Fitting a helical minibinder to a greasy patch bordered by arginines

A patch of exposed hydrocarbon bordered by charges poses a double problem. A binder has to cover the greasy part with side chains of the right shape while accommodating charged neighbours that are comfortable in water. This site, on a DUF2442 domain-containing protein from a Flavobacteriales bacterium, was such a patch, made of helices, strands and loops. Every structure and binding outcome here came from computation rather than experiment.

The target: MSSSKRGNGTSAVRAGKGMDVIEAMILREGLRIADVHPYKDLDLLAIILNSGDVLQARLSDFERLKKATDAQLKKWRLIGGGIGINWDTLDEDLSLRGFIRDSAQQEALRRITARKPATKGKRTSADARAK

The starting binder, 94 residues in three helices: NRERRQLFLEMIILAALQELALEELEEILEDEELREKFDQNEEEFDRIKEVMGELYNRIYERLKEQGNDEMAEEFERFHQEFMRRVEEIMRRLQ

The predicted pose of the binder on its target:
């Protein structure tokens, strides 16, 4: 509500009346979920985007997912070609927009921590090329 | 390509963080009980601001390196507006 009603920027980041800035960015780049990997033993929900990026969250952060069995967690399907995920047997839907919002702090922190002066890749690979 | 989409994903993550930060500050501003608790938690908010600043700088630099000056300037205005709103709210919390 507040982000869509007032908006901070005045240009492209406010694209599309009736659509929030984050959804507009997702749609502009065509960002979609391509795959979903729940790992109950690890308390991990990993989603793979069509960019090749992996977003991660804890299953325990989602009320209906944290109580699910591995079998129930594996019965997911993509909504709208990857704008969301549905677990029909758990009556749970996650949108890509909502997933990013809910995981934004952890994802930002993870990326900054991995941002060491060298790239995220292994140091030995970078050593071979770091001349 | 994938590097372009990775950069856009980082922009979206930052935008979502900005949304969360402003929502939290606005709730704190409107609730005296939360304002008292904020004094106890201000260090965590400062840490989140540092993470956001580092992510912003990384995004801006990569956009400039790609020659995408128009997008870099657009994103800079977007981030500066966020910082302006945060500073305004922080002034009112003091």
């Amino acid at each position: 509500m507040s982000s869509s009603k007032r908006g901070n920027g005045t240009s492209a980041v406010r694209a599309g009346k009736g659509m929030d800035v984050i959804e507009a960015m997702i749609l502009r780049e065509g960002l979609r979920i391509a795959d979903v990997h729940p790992y109950k033993d690890l308390d991990l929900l990993a989603i793979i985007l069509n960019s090749g990026d992996v977003l991660q969250a804890r299953l325990s952060d989602f009320e209906r997912l944290k109580k699910a069995t591995d079998a129930q967690l594996k019965k997911w399907r993509l909504i709208g070609g990857g704008i969301g995920i549905n677990w029909d047997t758990l009556d749970e839907d996650l949108s890509l927009r909502g997933f990013i919002r809910d995981s934004a702090q952890q994802e930002a922190l993870r990326r900054i921590t991995a941002r060491k002066p060298a790239t995220k890749g292994k140091r030995t690979s970078a050593d071979a090329r770091a001349k | 390509n994938r590097e372009r989409r990775q950069l856009f994903l980082e922009m979206i993550i930052l935008a979502a963080l900005q949304e969360l930060a402003l929502e939290e500050l606005e709730e704190i501003l409107e609730d005296e009980e939360l304002r008292e608790k904020f004094d106890q938690n201000e260090e965590e908010f400062d840490r989140i601001k540092e993470v956001m600043g580092e992510l912003y700088n990384r995004i801006y630099e990569r956009l400039k390196e790609q020659g995408n000056d128009e997008m870099a300037e657009e994103f800079e205005r977007f981030h500066q507006e966020f910082m302006r709103r945060v500073e305004e709210i922080m002034r009112r919390l003091q």

The binder's first helix lay across the target's Ile22, Met25, Ile26 and Ile100, with the other two helices reaching the margins. Each mutant carried substitutions in the binder and was compared with the parent, the best design up to that point. A mutant became the parent only if it improved on it.

For the first mutant, with valine in place of Glu23 and glutamine in place of Glu81, expected binding was much weaker than the parent's. Glu23 had formed a salt bridge with the target's Arg101, which valine could not replace. Position 81 made no lasting contact either way, so the lost bridge was the likelier cause, though it was not tested alone.

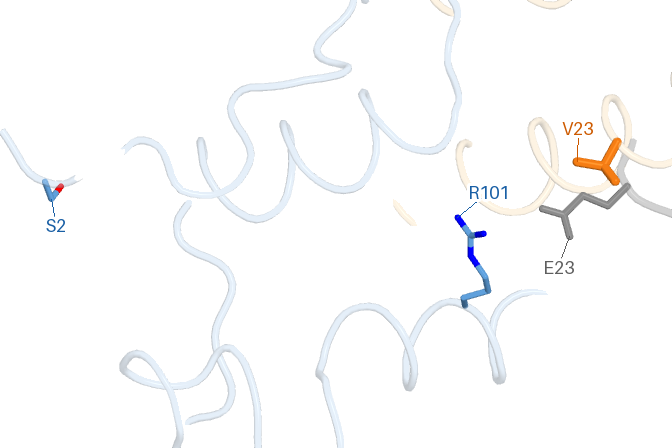
Valine in place of Glu23 near the target's Arg101, with the old side chain gray, the new one orange and target residues blue. Here and below, any dashes link polar atoms that lie close in one sampled model; the text follows the consensus of the predictions, so the two can differ.

With isoleucine in place of Glu44, predicted binding fell sharply. The mutant could not be placed on the target with confidence. Glu44, on the second helix, had no persistent partner there, so the contacts left this unexplained.

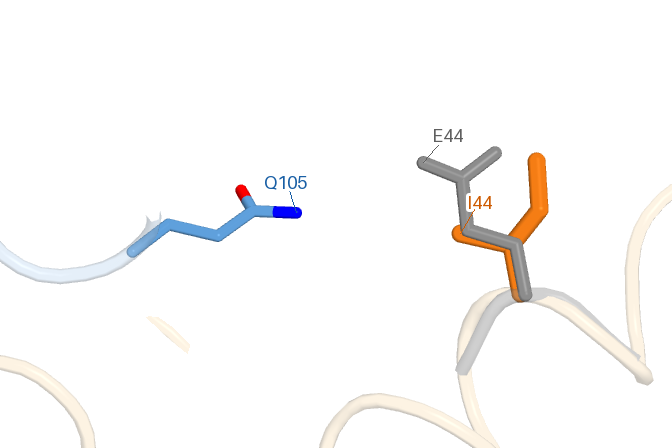
Isoleucine in place of Glu44, overlaid on the parent's pose, with the target's Gln105.

Glutamine in place of Arg58 made the modelled interface much weaker. Arginine had hydrogen bonded to the backbone of the target's Arg111. Glutamine only grazed that residue, perhaps because it is shorter.

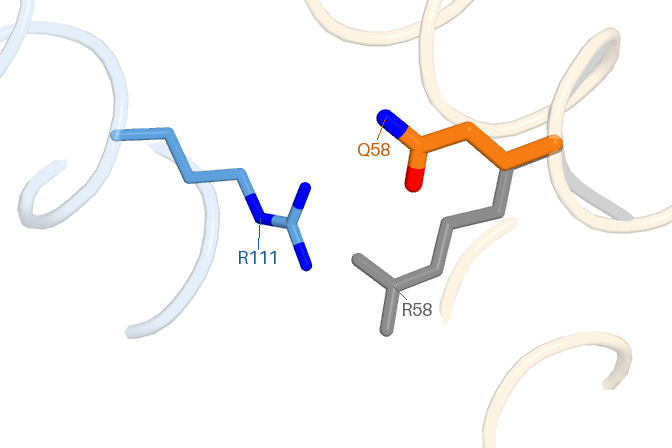
Glutamine in place of Arg58 by the target's Arg111, with the parent overlaid on the new pose.

Given asparagine in place of Ile13 and serine in place of Glu23, the binder was expected to hold far less well. No reliable pose emerged. Ile13 had rested against the target's Ala104, Glu107 and Ala108, so this mutant gave up both a hydrophobic contact and the Arg101 salt bridge. Either could have mattered.

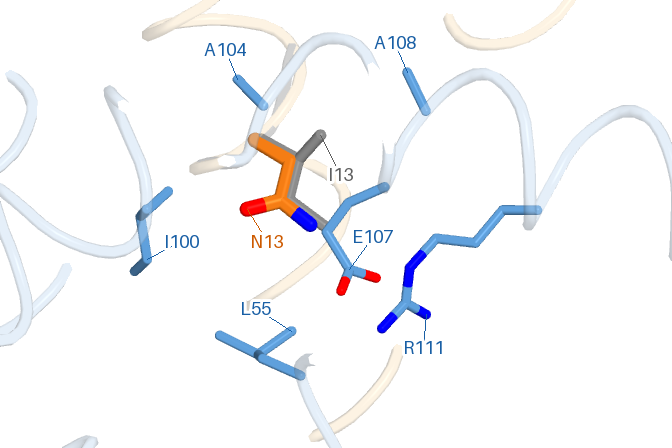
Asparagine in place of Ile13, overlaid on the parent's pose, near the target's Ala104, Glu107 and Ala108.

With asparagine in place of Leu20 and leucine in place of Glu54, predicted binding was about unchanged. Leu20 had leaned on the target's Arg101, and asparagine hydrogen bonded to that residue's backbone instead. Leu54 met the target's Ile112, as the glutamate had. The parent stayed.

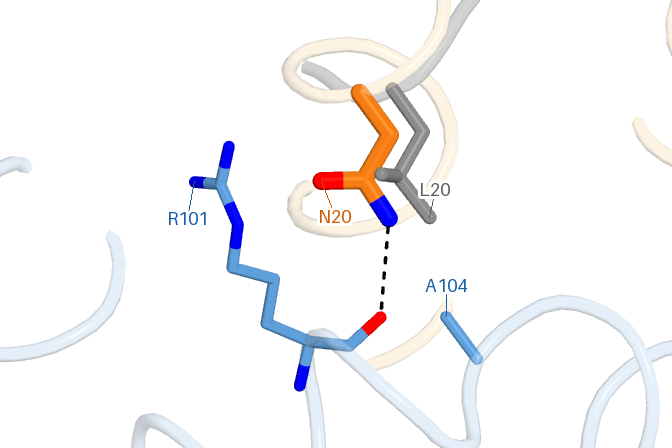
Asparagine in place of Leu20, with the target's Arg101 and Ala104.

Leucine in place of Arg5 made the modelled interface much stronger. Arginine had touched only the target's Ser51, whereas leucine also reached Leu31 and Asn50. Nearby, the binder's Arg4 gained a hydrogen bond to the backbone of the target's Glu29. A compact nonpolar side chain apparently seated this end of the helix better among the target's loops. This mutant became the parent.

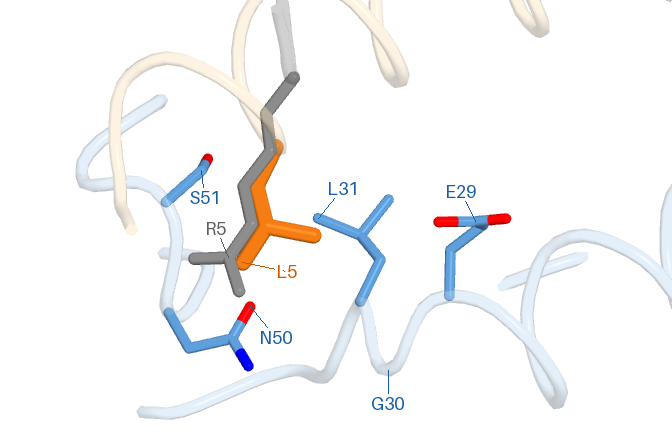
Leucine in place of Arg5, with the target's Leu31, Asn50 and Ser51.

For isoleucine in place of Leu20 together with valine in place of Asn41, expected binding was far below the new parent's. The binder shifted, and Ile20 left the target's Arg101 to brush Gln105, Ala108 and Leu109. Position 41 had no stable contact before or after. Both newcomers branch close to the backbone, which helices tolerate less well, but neither could be singled out.

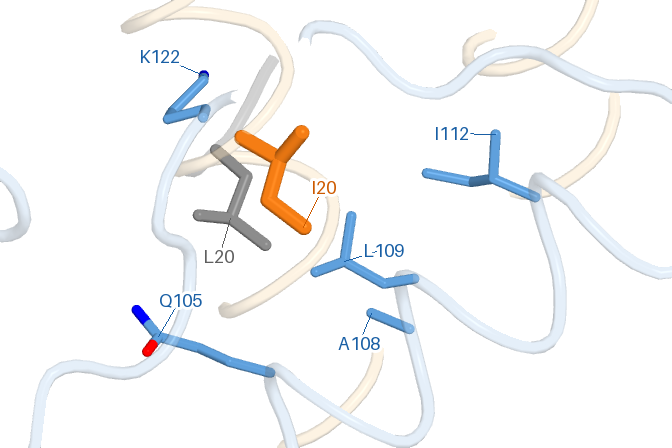
Isoleucine in place of Leu20 near the target's Gln105, Ala108 and Leu109, with the parent overlaid on the new pose.

With serine in place of Gln6 and valine in place of Glu74, predicted binding dropped steeply. The complex had no trustworthy pose. Gln6 had hydrogen bonded to the backbone of the target's Ser51, and Glu74 had paired with the target's Arg28. Serine was probably too short for the first job, and valine lacked the charge for the second.

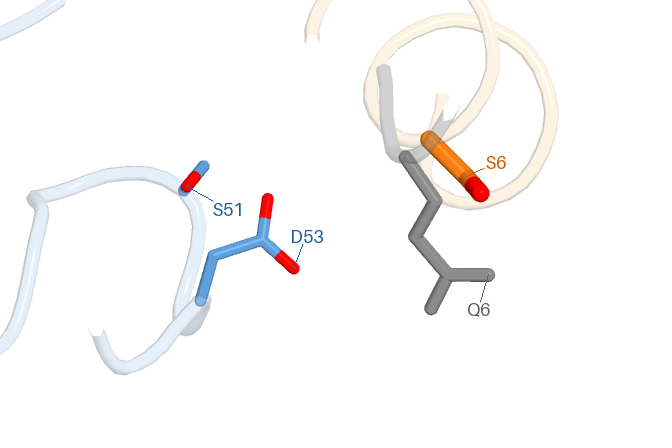
Serine in place of Gln6, with the target's Ser51 and Asp53.

Histidine in place of Phe78 left the modelled interface about as strong as before. Phenylalanine, on the third helix, had covered the target's Val21 and Met25. Histidine kept no regular contact with either, suggesting that this packing was dispensable. It was not carried forward.

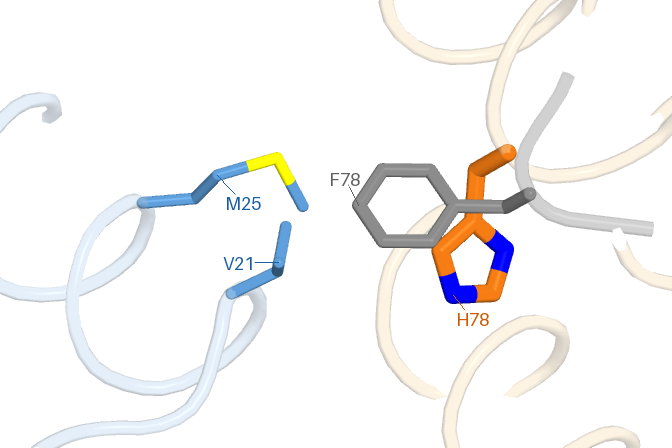
Histidine in place of Phe78, with the target's Val21 and Met25.

A mutant with isoleucine in place of Leu9 and valine in place of Ala16 was expected to bind much more weakly. Leu9 had nestled among the target's Leu31, Leu49, Asp53 and Ile100, but isoleucine merely skimmed Met25. Ala16 had sat lightly against the target's Ile22, Ile100, Arg101 and Ala104, while valine met Gln105. The binder moved, and its Leu5 lost the target's Leu31. Altered shape at either position may have unseated the helix.

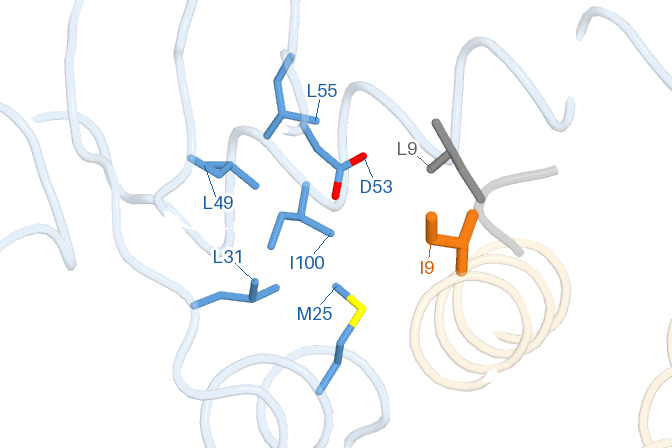
Isoleucine in place of Leu9, with the target's Met25, Leu31, Leu49, Asp53 and Ile100.

With leucine in place of Val51, predicted binding stayed level. Both side chains lay against the target's Ile112, so the extra carbon seemed to add little, and valine was retained.

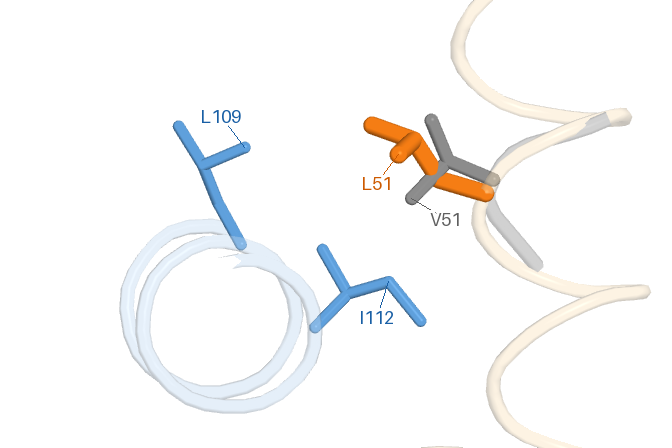
Leucine in place of Val51 by the target's Leu109 and Ile112, with the parent overlaid on the new pose.

Glutamine in place of Phe78 greatly weakened the modelled interface. Like histidine, it lost the target's Val21 and Met25, but this time the binder shifted and its Arg4 came close to the target's similarly charged Arg28. The lost packing alone could not explain the difference. A flat ring at 78 may have helped support the binder's own helices.

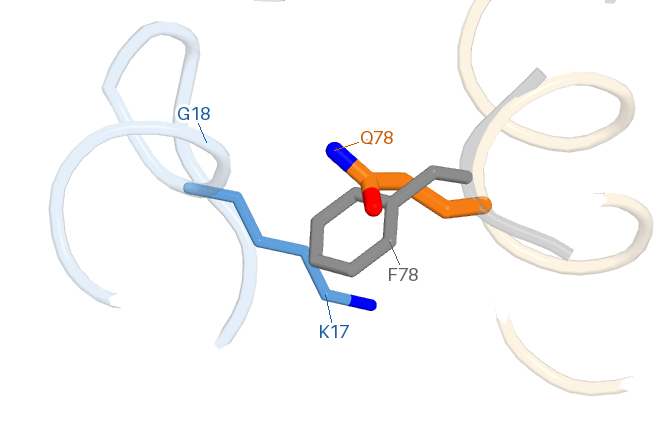
Glutamine in place of Phe78 near the target's Lys17 and Gly18, with the parent overlaid on the new pose.

For tyrosine in place of Leu20, expected binding was much poorer than the parent's. The ring settled on the target's Gln105 and Leu109 instead of Arg101. The binder moved with it, and its Arg2, Arg4 and Leu5 lost contacts with the target's loops. Since the smaller asparagine had been tolerated in a double mutant, bulk was a plausible problem.

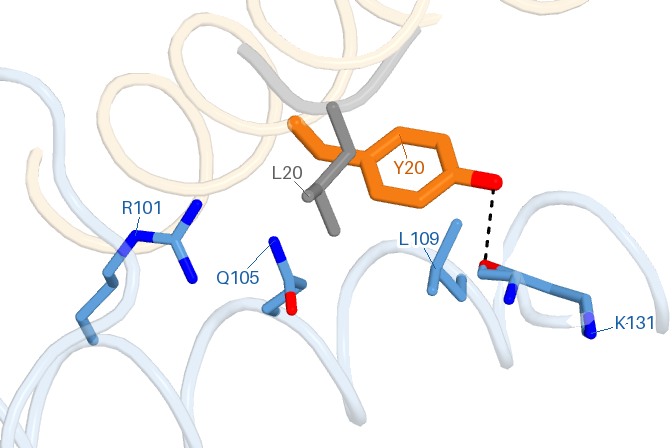
Tyrosine in place of Leu20, with the target's Arg101, Gln105 and Leu109.

With tyrosine in place of Met11, predicted binding declined heavily. Tyrosine still touched the target's Met25, but the pose changed, pulling the binder's Leu9 off the target's Ile100 and its Ile12 off Ile26. A rigid ring probably could not fit where flexible methionine had.

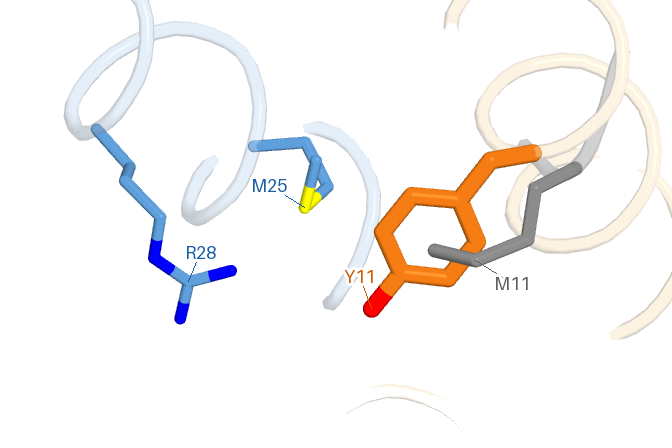
Tyrosine in place of Met11, with the target's Met25 and Arg28.

Leucine in place of Phe8 weakened the modelled interface. Phenylalanine had spanned the target's Met25, Ile26, Glu29 and Leu31. Leucine held Met25 and Glu29 but missed the other two, suggesting that this hydrophobic surface needed the broader side chain.

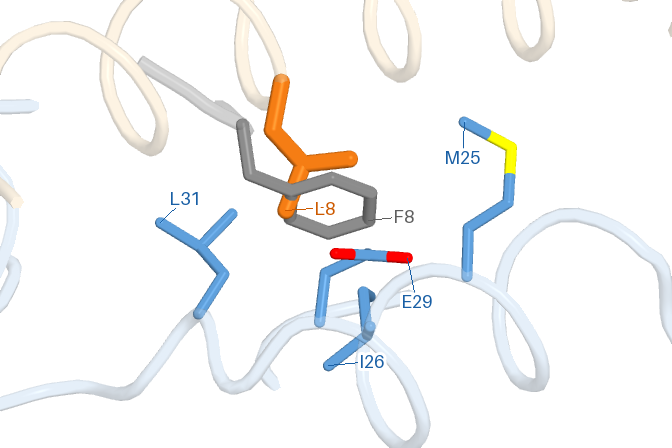
Leucine in place of Phe8, with the target's Met25, Ile26, Glu29 and Leu31.

For leucine in place of Ile12 and aspartate in place of Leu55, expected binding was stronger than the parent's. Position 12 kept the target's Ile26 and Ile100 and traded Ile22 for Met25. The binder's Leu55 had lacked a steady partner, whereas aspartate formed a salt bridge with the target's Arg111. The binder's Glu19 meanwhile lost its bridge to the target's Arg101. Repacking, the new charge pair or both could have supplied the gain, and this mutant became the parent.

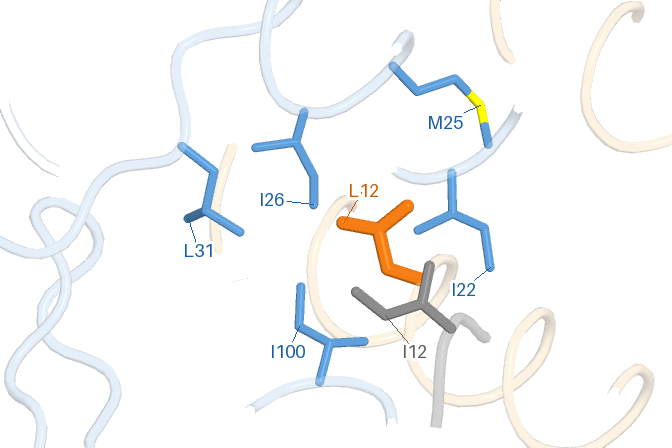
Leucine in place of Ile12, with the target's Ile22, Met25, Ile26 and Ile100.

With arginine in place of Glu19 and asparagine in place of Arg47, predicted binding fell. Glu19 had bridged to the target's Arg97 despite lying near its Asp20, and Arg19 only glanced off Ile22. Asn47 removed a positive charge from beside the target's Arg115. Both substitutions thus eased a repulsion, but the lost salt bridge may have counted for more.

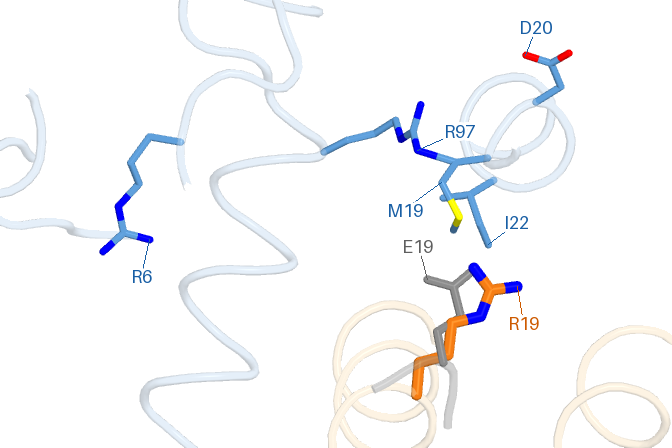
Arginine in place of Glu19, with the target's Asp20, Ile22 and Arg97.

Arginine in place of Gln6 made the modelled interface neither stronger nor weaker. It preserved the hydrogen bond to the backbone of the target's Ser51 and added some packing there. Either long hydrogen bond donor seemed adequate, and glutamine stayed.

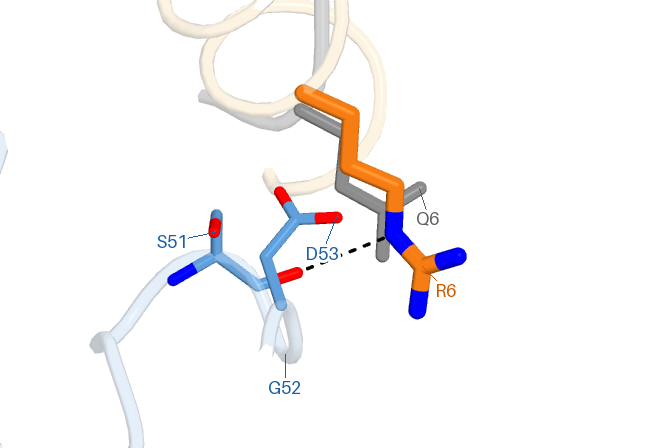
Arginine in place of Gln6, with the target's Ser51, Gly52 and Asp53.

For arginine in place of Leu5, a return to the starting residue, expected binding was weaker than the parent's. Arginine touched the target's Ser51 but not Leu31. The binder's Leu9 also lost Leu31, and its Gln6 lost the backbone hydrogen bond, supporting the idea that leucine at 5 steadied its neighbours.

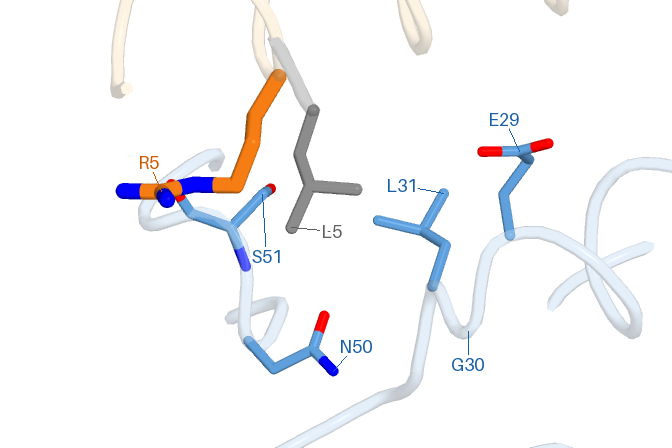
Arginine in place of Leu5, with the target's Leu31, Asn50 and Ser51.

The best design overall carried leucine in place of Arg5, leucine in place of Ile12 and aspartate in place of Leu55. It had a confidently modelled interface and was predicted to bind much better than the start.

Its sequence: NRERLQLFLEMLILAALQELALEELEEILEDEELREKFDQNEEEFDRIKEVMGEDYNRIYERLKEQGNDEMAEEFERFHQEFMRRVEEIMRRLQ

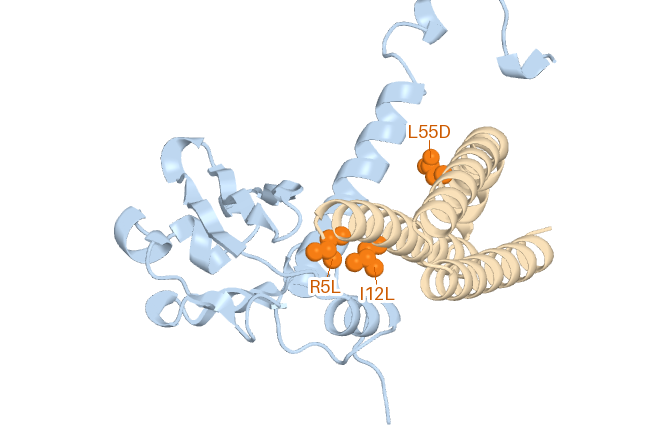
The final complex, with the target pale blue, the binder pale orange and the substituted side chains as orange spheres.

Taken together, the predictions favored a closely fitted nonpolar face on the binder's first helix. The clearest preferences, each tested alone, were leucine at 5 against the target's Leu31, phenylalanine at 8 across Met25, Ile26 and Leu31, and methionine over tyrosine at 11. Binder residues Leu9, Leu12, Ile13 and a small Ala16 completed that face, though they were only varied in pairs.

Around it, the predictions favored acids facing the target's arginines: Glu19 with Arg97, Glu23 with Arg101, Asp55 with Arg111 and Glu74 with Arg28, again on evidence from double mutants. Binder position 6 suited a long hydrogen bond donor, and 78 accepted phenylalanine or histidine. The choices to avoid were arginine at 5, tyrosine at 11 or 20, isoleucine at 44, and glutamine at 58 or 78. Added hydrophobic bulk was no general remedy, and the modelled interface fared best when the first helix stayed seated against the target's loops.